User: The target is a flagellar protein from Paenibacillus, the starting binder is a nanobody, and each is numbered sequentially along its chain.

Target: MALIHCLNCGRLMLEKPGYLCNDCLKRQQEDIKNIKAYLARNPRATLIEVQRETGVSLQTIRAMFSDPGLKK

Starting nanobody: QVQLQESGGGLVQPGGSLRLSCAASGRTFSDDAMSWFRQAPGKEREFVAVATGLTGKTFYADSVQGRFTVSRDDAKNTVYLQMNSLKPEDTAVYYCAILVFSLREGSRLYWGQGTQVTVSS

Modelled complex:
């Protein structure tokens, strides 16, 4: 069992699948929820509008458009 | 499709230096965490270094701290690992990995094919 650094924030953590600390995992889940809720209300939103309104990074938002689960 | 290509591995004497490169394609990764792992024969893969996604700050495993430096060139979509003061125990296959967010799965880690580094007299 090794100590590593969270790939997202650098916090020291015990190594586990996913390589993210618990806080980053929680933030990720909240970001996904917020993005989905915003798109449901604003189906024509641009990537910049989603970034601005949710505070989620543009990288995360762009990945969503590449993910089959996003296309609805 | 995300693709990662490592390069720069080879044979080097103890105390020597190598610079590894990892070129990413298939999407722009300027905000992604870009990291290095390694696996020596008969051992489990271990964390080496990361340039984090949140701030870009760098962090290192204790075993390489002060000897290795990770950096990135966002214009080239490339991450580097400068390895100085190499030791025989640094011998391993080195992998780059990029952490990407996915709505369906949360985050997903993409791995390169690996590049061999051998430190031997």
């Amino acid at each position: 069992m090794a100590l590593i650094h969270c790939l997202n924030c650098g916090r020291l953590m015990l190594e586990k699948p996913g390589y993210l600390c618990n806080d980053c995992l929680k933030r990720q889940q909240e970001d996904i929820k917020n993005i989905k809720a915003y798109l449901a209300r604003n189906p024509r939103a641009t990537l910049i509008e989603v970034q601005r309104e949710t505070g989620v990074s543009l990288q995360t938002i762009r990945a969503m458009f590449s993910d089959p689960g996003l296309k609805k | 499709q995300v693709q990662l290509q490592e390069s720069g591995g080879g044979l080097v004497q103890p105390g020597g230096s190598l610079r590894l490169s990892c070129a990413a394609s298939g999407r722009t990764f300027s905000d992604d965490a870009m990291s290095w792992f390694r696996q020596a024969p008969g051992k489990e893969r271990e964390f080496v270094a990361v340039a984090t996604g949140l701030t870009g700050k760098t962090f290192y495993a204790d075993s390489v701290q002060g000897r290795f430096t990770v950096s990135r060139d966002d214009a080239k979509n490339t991450v580097y690992l400068q390895m100085n003061s190499l030791k025989p125990e640094d011998t391993a296959v080195y992998y780059c990995a990029i952490l990407v967010f996915s709505l369906r799965e949360g985050s997903r880690l993409y791995w390169g094919q690996g590049t061999q580094v051998t430190v031997s007299s």

Every structure and every verdict on binding here is a computed prediction, not a measurement. The first variant is T52S/S107P. In the starting design, Thr52 in CDR2 packs against target Leu7, Asn8 and Cys9, while Ser107 in CDR3 hydrogen-bonds to target Gln28 through both backbone and side chain. How does it fare?

Model: It is strongly disfavored by the calculation, so the starting design remains the best design so far. The model finds no reliable placement for the variant, leaving no new contacts to read. Proline has no side-chain group for hydrogen bonding, which may contribute, but the two mutations can't be separated.

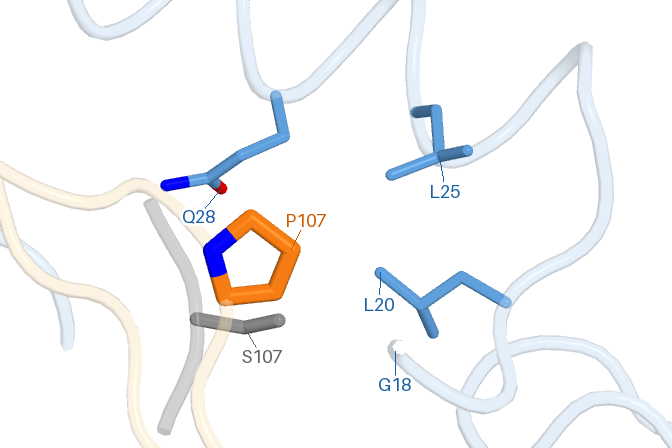
S107P, with the old side chain in gray, the new one in orange and target residues Gly18, Leu20, Leu25 and Gln28 in blue. These views use one predicted model apiece and draw its polar contacts as dashes; the text counts only contacts that most of the models share.

User: Next is V100I/F101Y, both in CDR3. Val100 has no steady target contact, and Phe101 packs on target Gln28. What changes?

Model: The calculation neither favors nor disfavors this variant, and neither mutation is carried forward. Ile100 still has no steady contact, while Tyr101 packs on target Thr60 and Met64 instead of Gln28. An aromatic ring is kept at 101, perhaps why little changes.

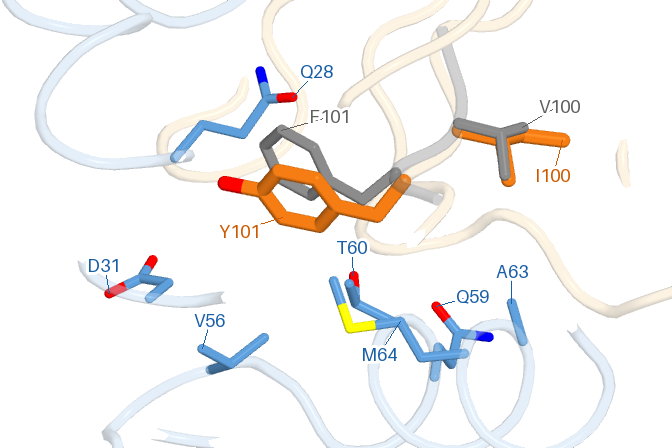
V100I and F101Y, with target residues Gln28, Asp31, Val56, Gln59, Thr60, Ala63 and Met64.

User: Now two CDR2 positions, L54H/F59N. Leu54 pairs backbone to backbone with target Asn8 and packs on Asn8 and Cys9. Phe59 packs on target His5 and Gly10.

Model: This one is disfavored by the calculation, and the best design so far is unchanged. No dependable pose emerges, so the fate of those contacts is unknown. Asparagine is smaller and more polar than phenylalanine, so lost hydrophobic packing at 59 is a plausible factor.

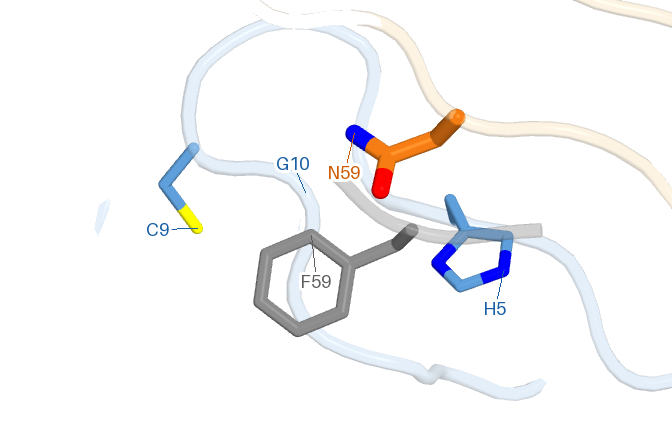
F59N, with target residues His5, Cys9 and Gly10.

User: What about D31G/F101L? Asp31 in CDR1 packs on target Gln59, and Phe101 packs on target Gln28.

Model: No real difference is predicted, and the best design so far stands. Gly31 only grazes Gln59, while Leu101 packs on target Thr60 and Ala63. Leucine is still hydrophobic, which may be enough at 101.

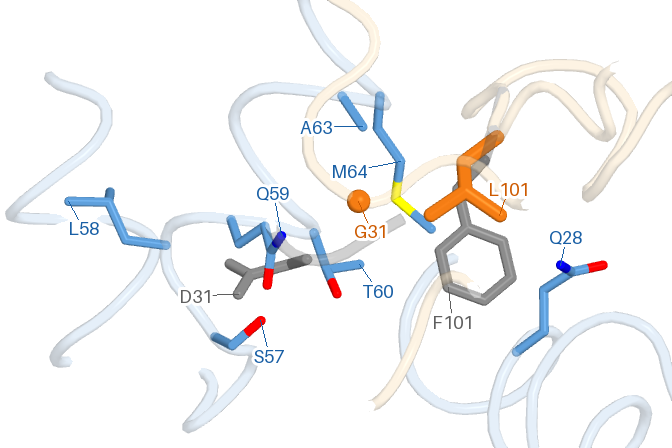
D31G and F101L, with target residues Gln28, Ser57, Leu58, Gln59, Thr60, Ala63 and Met64.

User: The next variant is D31S/L99Y. Asp31 again starts on target Gln59, and Leu99 in CDR3 packs on target Leu7 and Leu20.

Model: The calculation disfavors it, so both original residues stay. Ser31 lightly touches target Ala63, and Tyr99 still packs on Leu7 and Leu20. Elsewhere, the binder's Phe47 loses its packing on target Leu7. These contacts don't clearly explain the result.

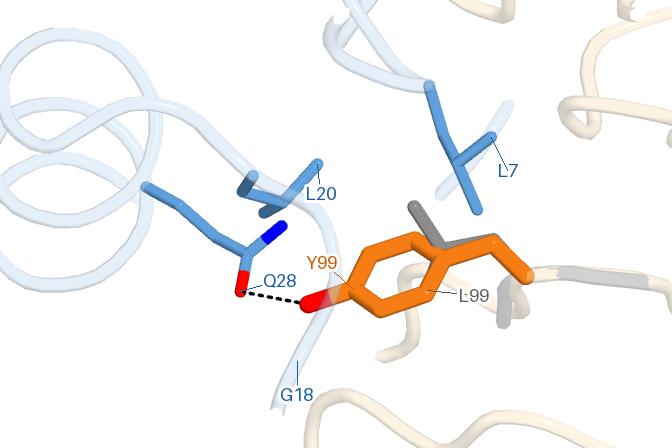
L99Y, with the old binder laid onto the new pose and target residues Leu7, Gly18, Leu20 and Gln28.

User: Consider S35P/E105Q. Ser35 in CDR1 just reaches target Leu7, and Glu105 in CDR3 has no steady target contact.

Model: It comes out level with the best design so far, which is kept. Pro35 packs on Leu7, and Gln105 grazes target Asp67. The binder's Val2 and Tyr110 gain packing on target Pro68, and Asp31 gains a hydrogen bond to Gln59, but Ser107 loses its side-chain hydrogen bond to Gln28. Gains and losses may roughly cancel.

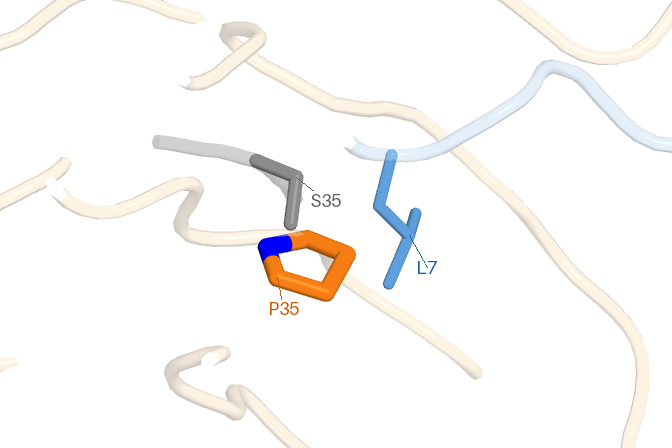
S35P, with target residue Leu7.

User: L54Y/L103S returns to Leu54, which pairs with and packs on target Asn8 and also packs on Cys9. Leu103 in CDR3 packs on target Ile32, Lys36, Met64 and Leu70.

Model: The calculation strongly disfavors this variant, and it is dropped. Its pose is too uncertain to read contacts from. Serine is small and polar, so it probably fills the space among those largely hydrophobic neighbors poorly, though L54Y may also contribute.

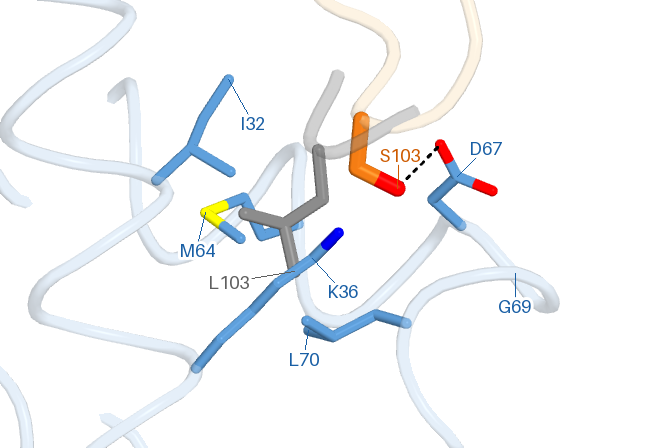
L103S, with target residues Ile32, Lys36, Met64, Asp67, Gly69 and Leu70.

User: Then V50W/F59H, both in CDR2. Val50 packs on target Leu7, and Phe59 on target His5 and Gly10.

Model: Strongly disfavored by the calculation, it leaves the best design so far in place. Again the model can't settle the complex. Tryptophan is much larger than valine, so crowding near Leu7 is one possible reason, but F59H changes the same face of the binder.

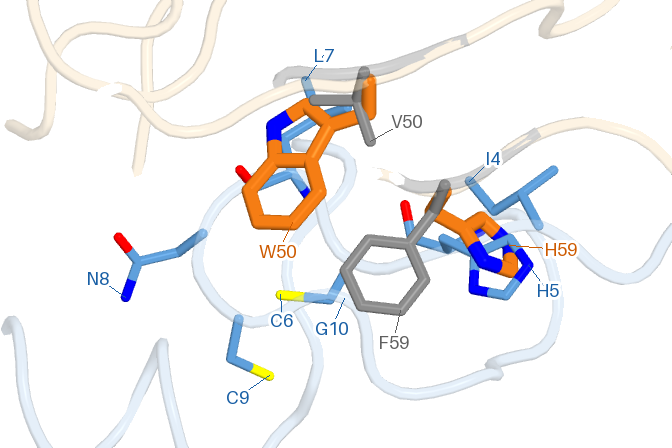
V50W and F59H, with the variant laid onto the earlier design's pose and target residues Ile4, His5, Cys6, Leu7, Asn8, Cys9 and Gly10.

User: How about A33F/L103Y? Ala33 in CDR1 packs on target Leu7, and Leu103 on target Ile32, Lys36, Met64 and Leu70.

Model: This pair is also strongly disfavored by the calculation and isn't kept. There is no trustworthy placement to interpret. Both mutations add a bulky ring, so lack of room is a reasonable inference, without showing which one matters more.

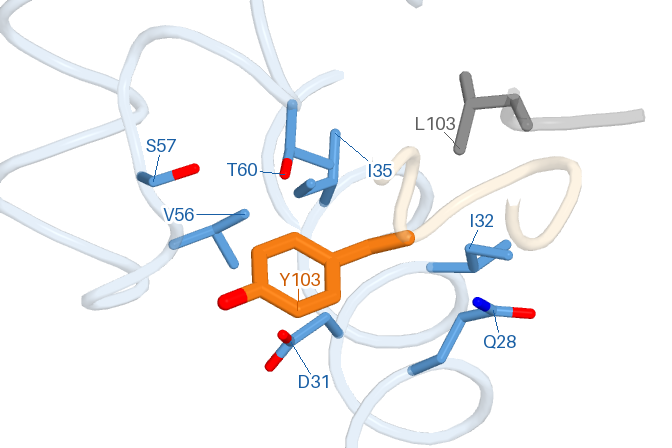
L103Y, with the variant laid onto the earlier design's pose and target residues Gln28, Asp31, Ile32, Ile35, Val56, Ser57 and Thr60.

User: L103I/L109N tests Leu103 again, with the same four target contacts, alongside Leu109 in CDR3, which packs on target Tyr19.

Model: The prediction is essentially unchanged, so the best design so far keeps both leucines. Ile103 packs on target Ile35, Lys36, Met64, Phe65 and Leu70, while Asn109 only brushes Leu7, Gly18 and Tyr19. Isoleucine matches leucine in size and hydrophobicity, which probably helps preserve the packing.

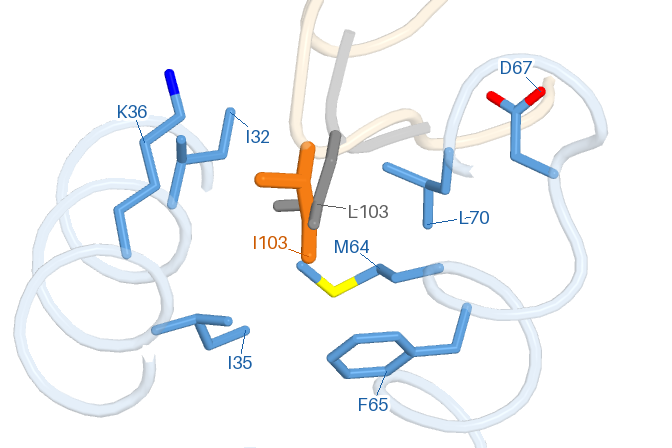
L103I, with target residues Ile32, Ile35, Lys36, Met64, Phe65, Asp67 and Leu70.

User: Next comes D31G/G53R. Asp31 packs on target Gln59, and Gly53 in CDR2 pairs backbone to backbone with target Leu7.

Model: This variant is favored by the calculation and becomes the best design so far, with both mutations carried forward. Arg53 keeps the Leu7 pairing, adds side-chain hydrogen bonds to target Asn8 and Thr60, and makes a backbone hydrogen bond to Gln59. Gly31 only skims Gln59. The binder's Val2 and Arg27 gain packing on Pro68, while Phe47 loses Leu7 and Ser107 loses its side-chain bond to Gln28. Arginine's long, polar side chain likely suits Asn8 and Thr60.

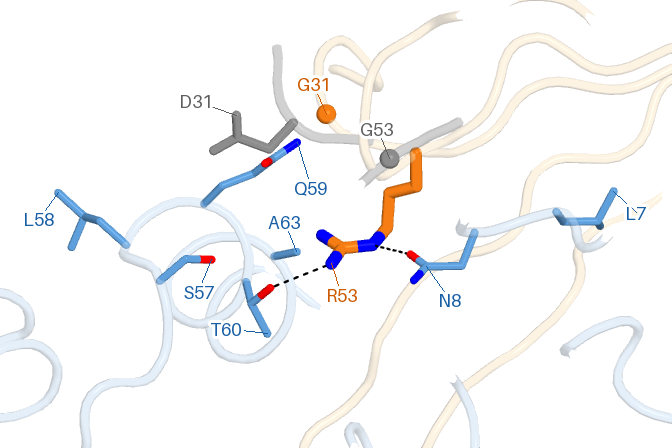
D31G and G53R, with target residues Leu7, Asn8, Ser57, Leu58, Gln59, Thr60 and Ala63.

User: From that design, R53G/E105R removes the arginine and its bonds to target Asn8, Thr60 and Gln59. Glu105 has no steady target contact.

Model: The calculation disfavors it, so Arg53 and Glu105 stay. Gly53 pairs through its backbone with Leu7 and Asn8, but the side-chain bonds are gone. Arg105 still finds no steady contact, and the binder's Gly106 loses its backbone hydrogen bond to Gln28. Losing Arg53's polar reach is the likelier cause, though E105R isn't ruled out.

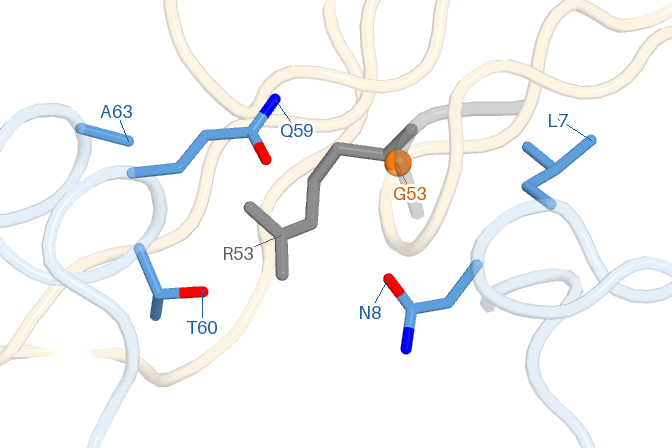
R53G, with target residues Leu7, Asn8, Gln59, Thr60 and Ala63.

User: What does L99F/R104N do? Leu99 packs on target Leu7 and Leu20, and Arg104 in CDR3 packs on target Leu70.

Model: It is disfavored by the calculation, and the best design so far doesn't change. Phe99 retains both leucine contacts, whereas Asn104 merely skirts Lys36, Gly69 and Leu70. Phe101 gains packing on Thr60, and Arg27 loses Pro68. The shorter asparagine may hold Leu70 less well, but the contacts don't settle which mutation hurts.

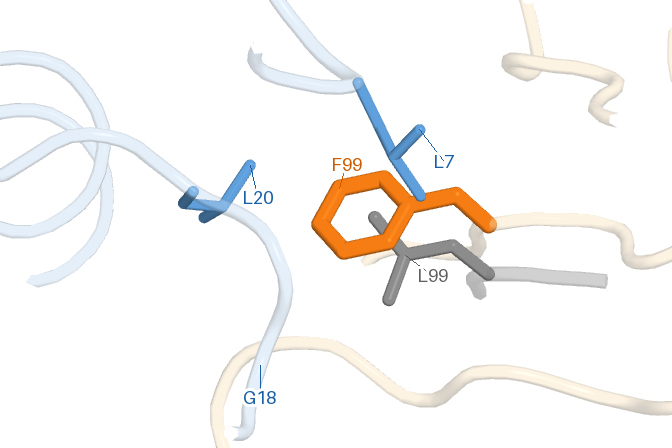
L99F, with target residues Leu7, Gly18 and Leu20.

User: Now R53V/G106R. Arg53 has its bonds to target Asn8, Thr60 and Gln59, plus the Leu7 pairing, and Gly106 in CDR3 makes a backbone hydrogen bond to target Gln28.

Model: The calculation strongly disfavors this variant, so neither mutation is kept. Val53 retains the Leu7 pairing and packs on Asn8, but its side chain can't replace arginine's hydrogen bonds. Arg106 only grazes Gln28. Leu103 also loses packing on Ile32 and Lys36, despite a few new hydrogen bonds nearby. The lost polar contacts at 53 probably contribute, but G106R is a confounder.

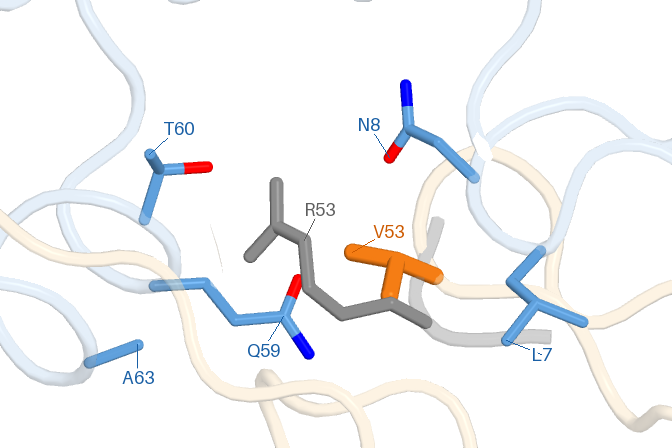
R53V, with target residues Leu7, Asn8, Gln59, Thr60 and Ala63.

User: Next is F101Y/L109Y. In the best design so far, Phe101 packs on target Asn8, Leu20, Gln28 and Met64, and Leu109 on target Tyr19.

Model: This is favored by the calculation, and both tyrosines are carried into the new best design so far. Tyr101 hydrogen-bonds to Asn8 and packs on Gln28 and Met64. Tyr109 hydrogen-bonds to the backbone of Gly18 and packs on Gly18 and Tyr19. Ser107 regains its side-chain bond to Gln28, while Val2 and Arg27 lose Pro68. Tyrosine can combine ring packing with hydrogen bonding, a likely advantage, but the pair's shares are unknown.

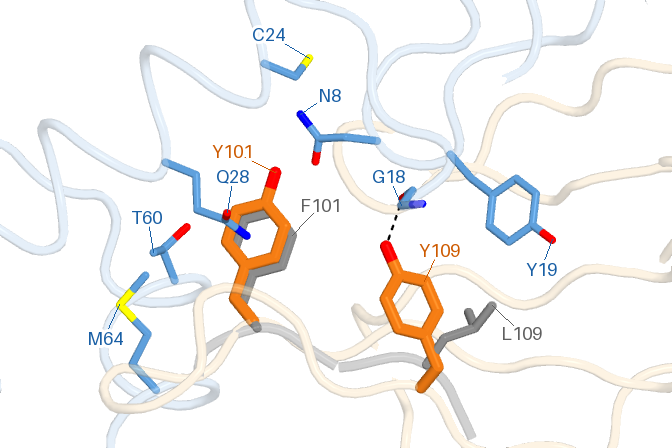
F101Y and L109Y, with target residues Asn8, Gly18, Tyr19, Cys24, Gln28, Thr60 and Met64.

User: And L54F/Y101F? Leu54 pairs with and packs on target Asn8 and packs on Cys9, while Tyr101 hydrogen-bonds to Asn8 and packs on Gln28 and Met64.

Model: It is strongly disfavored by the calculation, so Leu54 and Tyr101 remain. Phe54 shifts to target Gln59, Thr60 and Ala63, losing the Asn8 pairing. Phe101 packs more widely, on Gln28, Ile32, Thr60, Ala63 and Met64, but lacks the hydroxyl to bond Asn8. Arg53 also loses Thr60, and Gly106 loses Gln28. Lost hydrogen bonding around Asn8 fits the result, with the two mutations inseparable.

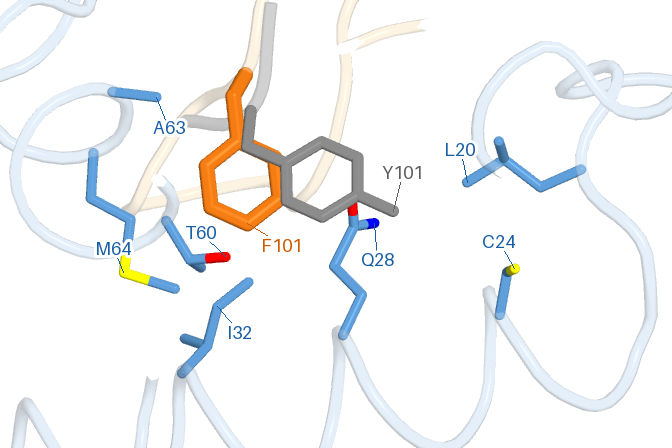
Y101F, with target residues Leu20, Cys24, Gln28, Ile32, Thr60, Ala63 and Met64.

User: Which design stands at the end?

Model: The F101Y/L109Y variant, which also carries D31G and G53R. It is strongly favored over the starting design by the calculation, though its predicted interface is only moderately confident.

Final nanobody: QVQLQESGGGLVQPGGSLRLSCAASGRTFSGDAMSWFRQAPGKEREFVAVATRLTGKTFYADSVQGRFTVSRDDAKNTVYLQMNSLKPEDTAVYYCAILVYSLREGSRYYWGQGTQVTVSS

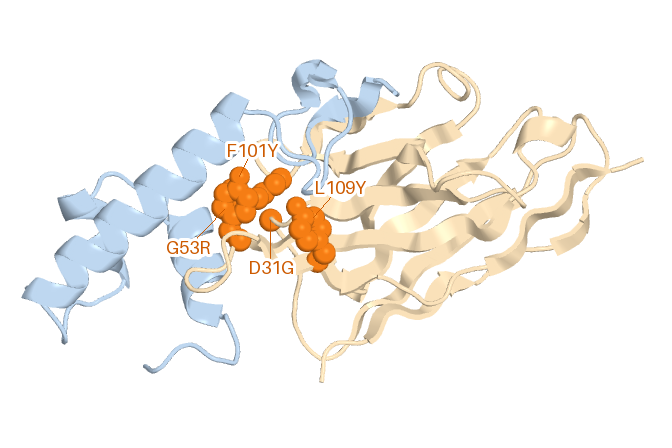
The whole final complex, with the target in pale blue, the binder in pale orange and the side chains that differ from the start as orange spheres.

User: So what does this target want from a binder?

Model: The predictions favor a hydrophobic core with polar contacts around it. At 103, a medium-sized aliphatic side chain suits target Met64, Leu70 and the nearby helix: leucine and isoleucine hold up, while the variants with serine or tyrosine fare badly. Leu54 and Phe59 are best kept, since every variant changing either is disfavored, always alongside another mutation. Leu99 also looks worth keeping, as both aromatic replacements come in disfavored pairs. Near target Leu7, small Ala33 and Val50 are the safer choices; the variants with large rings there fail, though never in isolation.

At 53, a long, polar arginine that reaches Asn8 and Thr60 has the most consistent support, because glycine and valine both come in disfavored variants. Tyrosine at 101 and 109 is favored as a pair, adding bonds to Asn8 and Gly18. Alone, the case for 101 is weaker: early changes there made little difference. Position 31 tolerates glycine. For Gln28, the predictions favor keeping Ser107 and Gly106, and avoiding proline at 107 or arginine at 106, with the caution that each was tested only in company.